A phenylalanine on a strand near the end of the chain is the only large aromatic residue at this site on the target, a GIY-YIG domain-containing protein. Around it lie other strand residues, one face of a helix and several loop positions.

The target sequence is: MKGSYVLIIEMDREMEIEVGRLGPIIFKKGYYLYVGSAMNGLEARISRHLSKDKKMRWHVDYILGIGKIVDIYIKPHERVECLIAEKLSRIFDSIPKFGSSDCKCRSHLFYSRNLKQAKDTLSSLGLMRGMFLNR

The binder is a nanobody, numbered sequentially along its chain rather than by an antibody scheme, and it starts as: QVQLVESGGGLVQPGGRLRLSCAASGFTGIILFMQWYRQSPGTERELVAAILPATGITDYGDSVKGRFTISRDNAKTTVYLEMNSLKPEDTATYYCSAIDERGQYWGRGTQVTVSS

Initially, CDR1 meets the target's helix at Glu43 and Ile46, CDR2 gathers around that target phenylalanine, Phe132, and CDR3 reaches target Met1, His77 and Met128. A script makes each variant from the incumbent, the best design so far, so changes always refer to the binder. Every structure and every effect described here comes from computer prediction, not experiment.

The first variant combines L32N and F33L in CDR1, where Leu32 rests against target Glu43 and Phe33 against target Ile46, Gly130 and Phe132. The predicted effect is strongly negative. No reliable binding pose emerges, possibly because both changes remove nonpolar surface, though their shares cannot be separated.

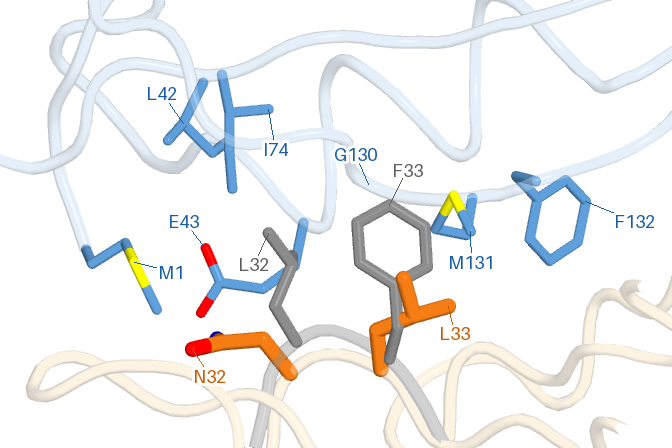
L32N and F33L are laid onto the earlier pose near target Glu43, Ile74 and Phe132, with old side chains gray, new ones orange and target residues blue. In every panel, a dashed line is a polar contact in that particular model; the text goes by what most predictions agree on, which may be fewer bonds.

D100G removes a CDR3 aspartate that only grazes target Met1 and Met128. The predicted effect is neutral, and the starting design stays. Gly100 brushes target Met1 and Pro76, while binder Phe33 trades target Phe132 for Ile74 and Met131, and binder Gln35 loses a hydrogen bond. Gains and losses appear to cancel.

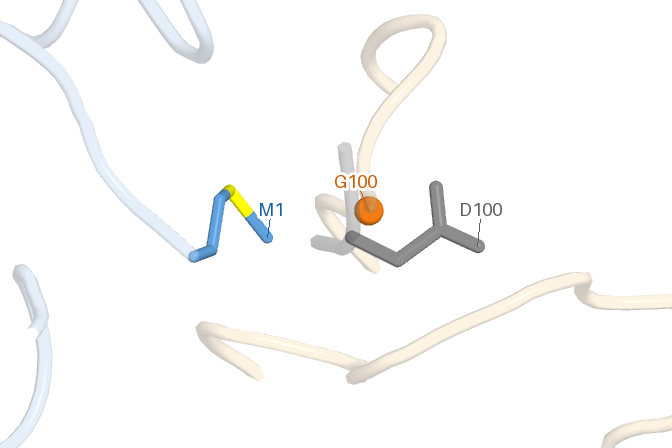
D100G is shown beside target Met1.

L32I, F33M and I57V exchange hydrophobic residues for others. They alter the same CDR1 pair, along with Ile57 of CDR2, which lies against target Ser47 and Phe132. The predicted effect is sharply negative, and the nanobody cannot be placed with confidence. Hydrophobicity alone seems insufficient for at least one of these positions.

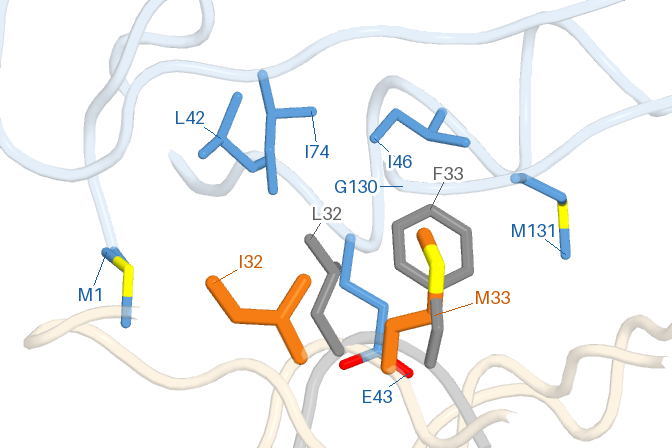
L32I and F33M appear with target Leu42, Glu43, Ile46 and Ile74.

G29S adds a small polar side chain at a CDR1 position with no stable target contact. Its predicted effect is negative. The pose becomes uncertain, and the contacts do not explain why.

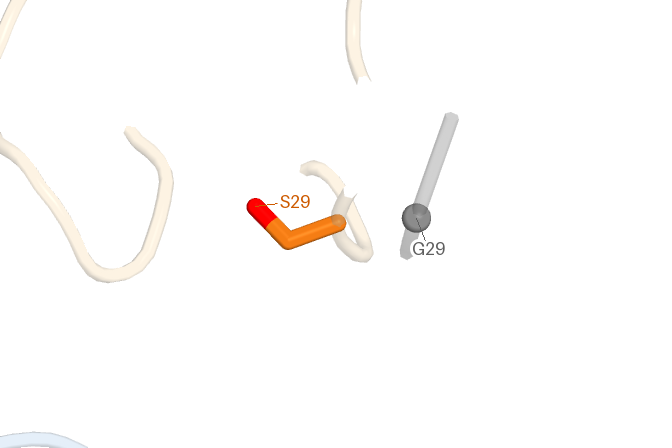
G29S is shown with no target residue near enough to draw.

I51P alters a CDR2 residue at the fringe of target Phe132, while E101D shortens a CDR3 glutamate that touches target Met1 and hydrogen-bonds to His77. Together they have a large negative predicted effect, leaving no dependable pose. Proline may distort the backbone, or aspartate may fall short of the histidine.

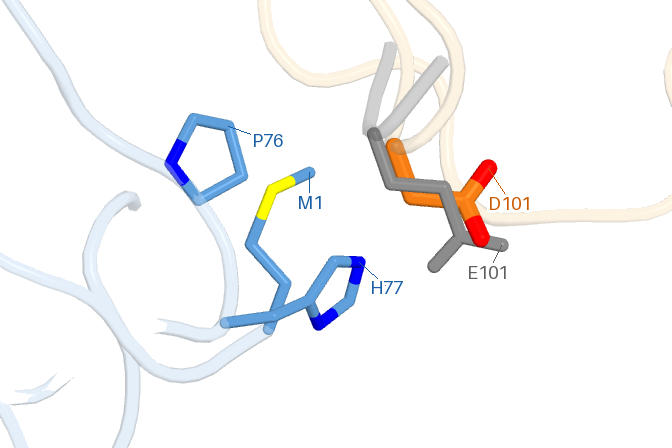
E101D is laid onto the earlier pose beside target Met1, Pro76 and His77.

The next variant carries I30M, Q35H and I99L. Beforehand, binder Ile30 touches target Glu43, binder Gln35 hydrogen-bonds to the backbone of target Met131, and binder Ile99 meets target Met128 and Gly130. The prediction is essentially unchanged, so none is kept. Met30 and Leu99 retain target Glu43 and Met128 respectively, and His35 bonds to the backbone of target Gly130, suggesting that the replacements do similar jobs.

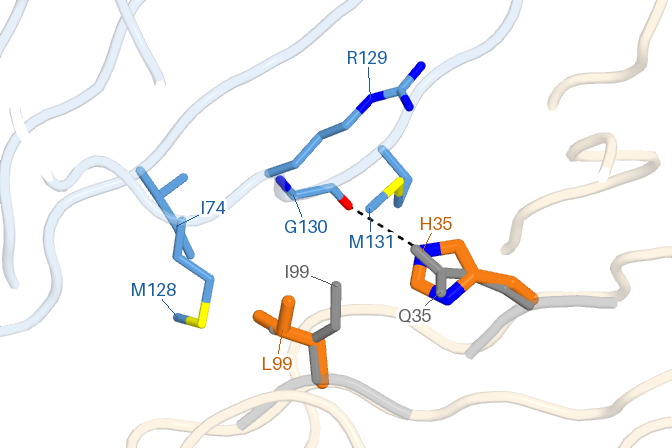
Q35H and I99L are shown with target Ile74 and Met128 through Met131.

G29S and D100G now return alongside I30G, which removes a CDR1 side chain resting on target Glu43. The predicted effect is strongly positive, and this variant becomes the incumbent. All three new residues merely skim target Met1. Elsewhere, binder Leu32 gains target Leu42, binder Phe33 gains target Ile74, and binder Gln35 moves its hydrogen bond to the backbone of target Arg129, although binder Thr55 loses its bond to target Ser47. Since neither G29S nor D100G helps alone, I30G or the combination probably lets CDR1 settle better.

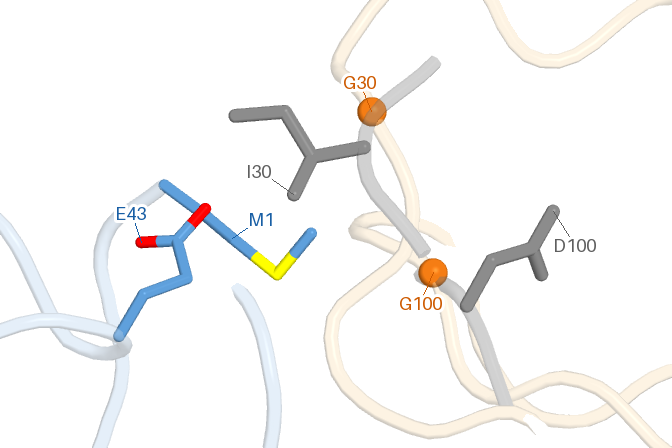
I30G and D100G appear with target Met1 and Glu43.

S29N, F33M and I51F are made on this new background. Binder Ser29 grazes target Met1, binder Phe33 sits against target Ile46, Ile74 and Gly130, and binder Ile51 has no steady partner. The predicted effect is heavily negative, with no trustworthy pose. Losing the aromatic ring is a plausible cause, but the other changes may contribute.

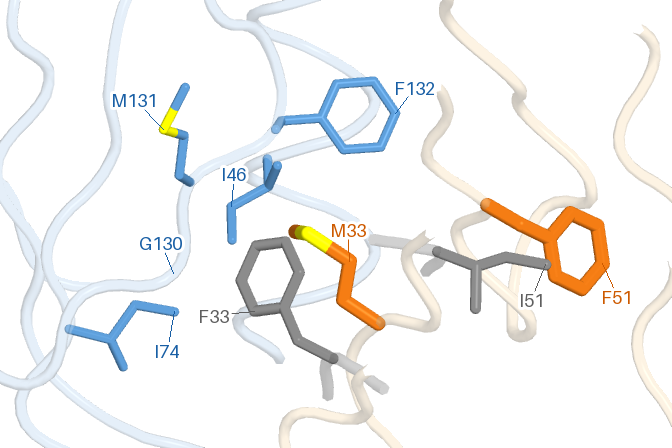
F33M and I51F are shown near target Ile46, Ile74 and Gly130 through Phe132.

G30L puts a branched side chain where the binder's glycine lightly touches target Met1. This single change has a large negative predicted effect. Leu30 makes only glancing contact with target Met1 and Glu43, and new packing by binder Leu52 and Ile99 does not compensate. Glycine's small size or backbone freedom is probably valuable here.

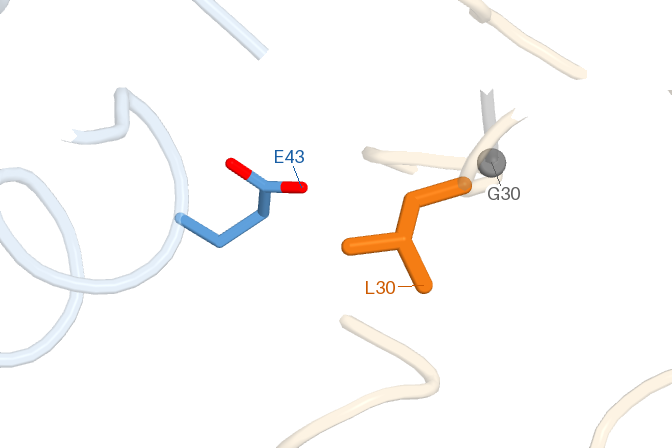
G30L is shown beside target Glu43.

L32K and D59T alter two well-connected residues. Binder Leu32 now nestles among target Met1, Leu42, Glu43, Ile46 and Ile74, while Asp59 in CDR2 touches target Phe132 and hydrogen-bonds to the backbone of Leu133 and Asn134. The predicted effect is severely negative, and no convincing complex forms. Lysine may be ill-suited to mostly nonpolar surroundings despite the nearby glutamate, and threonine may not reproduce the aspartate's bonds.

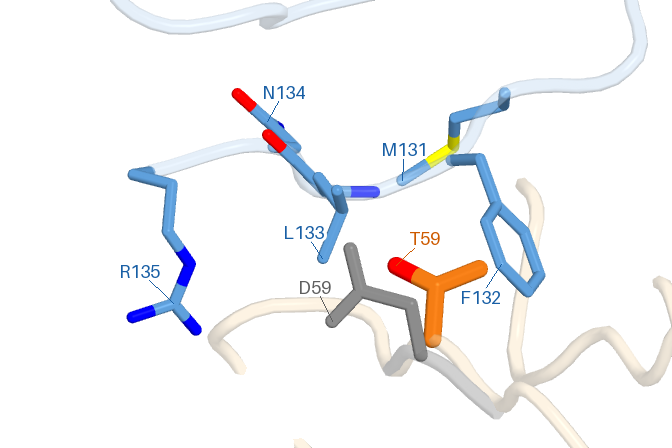
D59T is laid onto the earlier pose along target Met131 through Arg135.

F33R puts a charge in place of the ring lying on target Ile46, Ile74 and Gly130, and A54Q enlarges a CDR2 residue touching target Glu43. For this pair the predicted effect is strongly negative. The binder has no reliable placement, perhaps because burying arginine between isoleucines is costly.

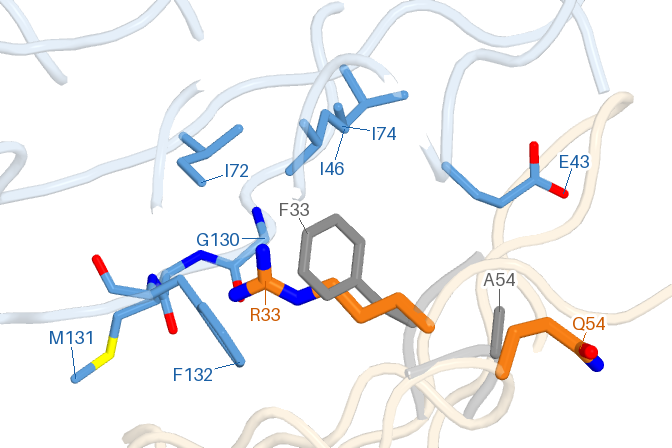
F33R and A54Q are laid onto the earlier pose near target Glu43, Ile46 and Ile74.

F33Y adds a hydroxyl to that same ring, while T55A trims a CDR2 threonine that now scarcely reaches target Ser47. The predicted effect is negative by a wide margin. Tyr33 keeps target Ile74 and Gly130 but exchanges Ile46 for Met131, and Ala55 still grazes target Ser47. The hydroxyl may displace the ring from the helix, although T55A cannot be excluded.

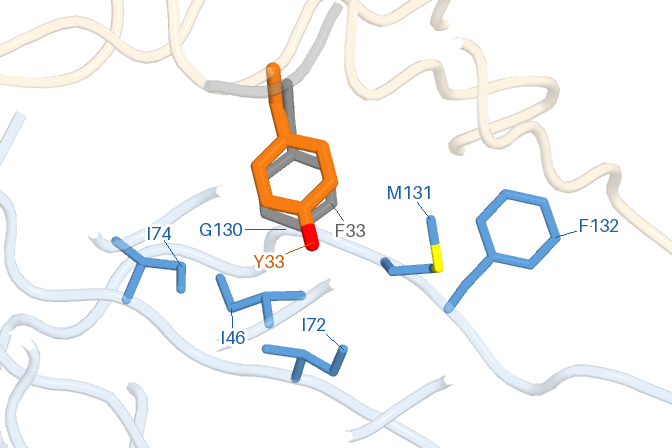
F33Y appears among target Ile46, Ile72, Ile74, Gly130 and Met131.

L52V shortens a CDR2 leucine in light contact with target Ile46 and Ser47. Here the predicted effect is negative. Val52 meets target Glu43 and the pose shifts: binder Thr55 regains target Ser47, but binder Phe33 leaves target Ile74 and binder Gln35 loses its bond to target Arg129. The leucine may therefore help set the nanobody's orientation.

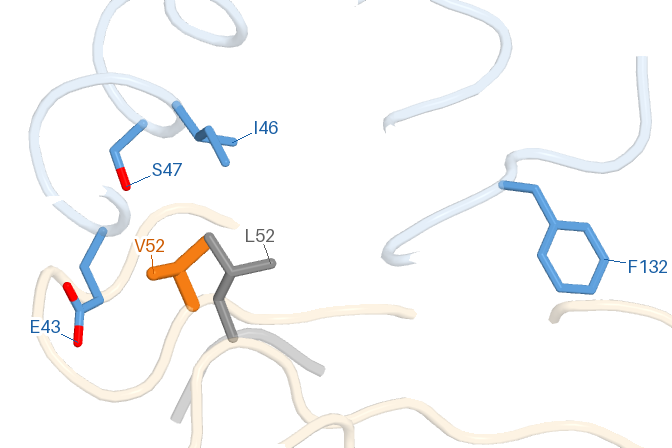
L52V is shown with target Glu43, Ile46, Ser47 and Phe132.

L32W places the largest side chain where leucine fits between the target's helix, Met1 and Ile74. A strongly negative predicted effect follows, with no credible pose. The space is probably too tight for an indole ring.

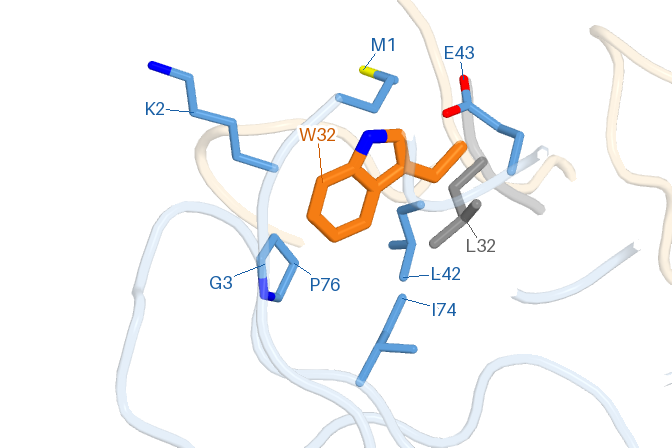
L32W appears among target Met1, Leu42, Glu43, Ile74 and Pro76.

F33V, L52D and T55V replace the ring on target Ile46 and Ile74 and two CDR2 residues that skim target Ser47. The predicted effect is deeply negative, and the pose is unresolved. Valine may leave a gap where the ring sits, and aspartate may repel target Glu43, but neither cause is isolated.

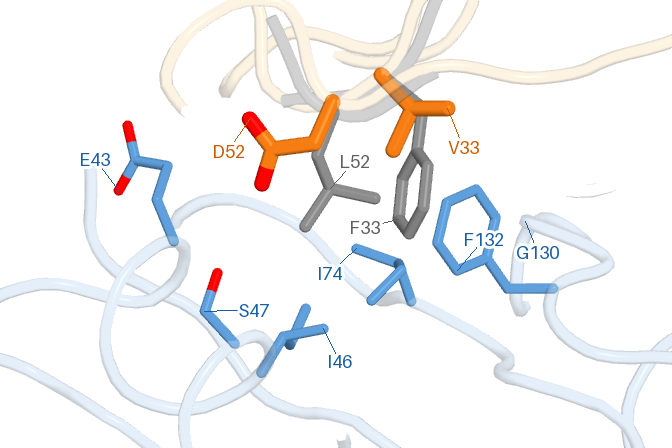
F33V and L52D are laid onto the earlier pose near target Glu43, Ile46, Ser47 and Ile74.

G103V gives a side chain to a CDR3 glycine at the edge of target Met128. The predicted effect is positive, making this the incumbent. Val103 itself still only brushes that methionine. Binder Ser29, Leu52 and Ile99 gain target His77, Met131 and Ile74 respectively, while binder Glu101 releases target His77. The benefit seems indirect, perhaps through a reshaped or stiffer loop.

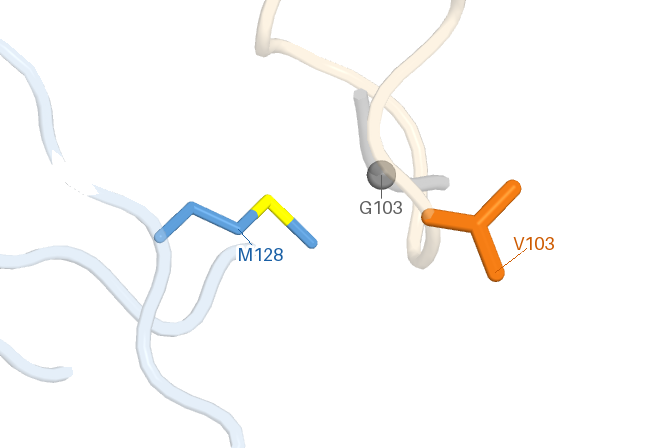
G103V is shown beside target Met128.

I51L and T58N modify two CDR2 residues that lie just within reach of target Met131. Their joint predicted effect is positive, and both are kept. Neither makes closer contact than before. Framework Asp62 gains a hydrogen bond to target Asn134, while binder Ser29, Leu52 and Ile57 lose some packing. A small repositioning may be responsible, though the contacts do not clearly explain the gain.

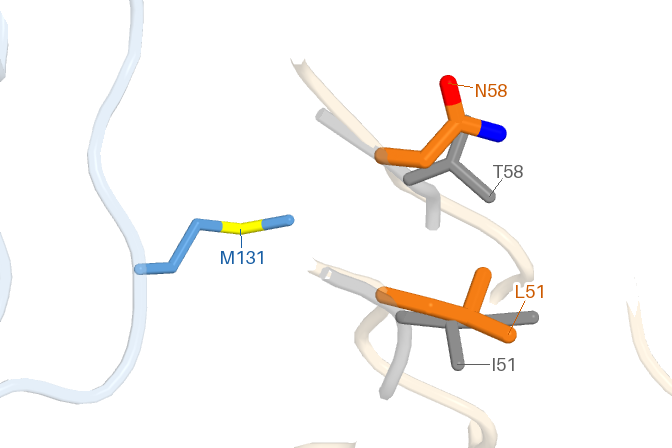
I51L and T58N appear with target Met131.

This last variant is the best overall and is predicted to be far better than the start, with a confidently modelled interface. It carries G29S, I30G, I51L, T58N, D100G and G103V.

Its sequence is: QVQLVESGGGLVQPGGRLRLSCAASGFTSGILFMQWYRQSPGTERELVAALLPATGINDYGDSVKGRFTISRDNAKTTVYLEMNSLKPEDTATYYCSAIGERVQYWGRGTQVTVSS

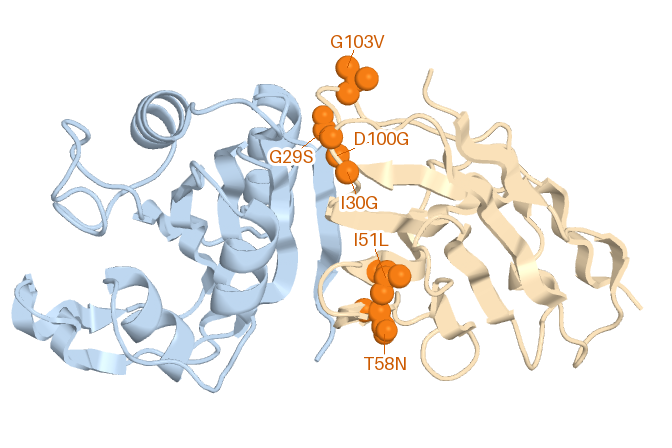
The whole final complex is shown with the target pale blue, the binder pale orange and the side chains that differ from the start as orange spheres.

The predictions favor a binder with a closely fitted hydrophobic center. Binder Leu32 lies among target Met1, Leu42, Glu43, Ile46 and Ile74, and binder Phe33 spans target Ile46, Ile74, Gly130 and Met131. Nonpolar side chains extend this patch, with binder Ala50 and Ile57 on target Met131, binder Leu47 on target Arg129 and Phe132, and binder Ile99 on target Met128.

Around that center, the favored design uses polar groups to meet the target's backbone and loops. Binder Gln35 bonds to the backbone of target Arg129 and Gly130, and binder Asp59, Asp62 and Lys65 converge on target Asn134. In CDR3, the Gly100 backbone bonds to target His77, and Arg102 forms a salt bridge with target Glu78.

Positions that hardly touch the target matter too: the predictions prefer glycine at binder position 30, leucine at 52 and valine at 103, with Leu51 and Asn58 supported only as a pair. They argue against bulk at 30 and against shortening 52. Above all, they favor keeping leucine at 32 and phenylalanine at 33, since every variant that alters the size, shape or polarity of either fares far worse, although most carry other changes as well.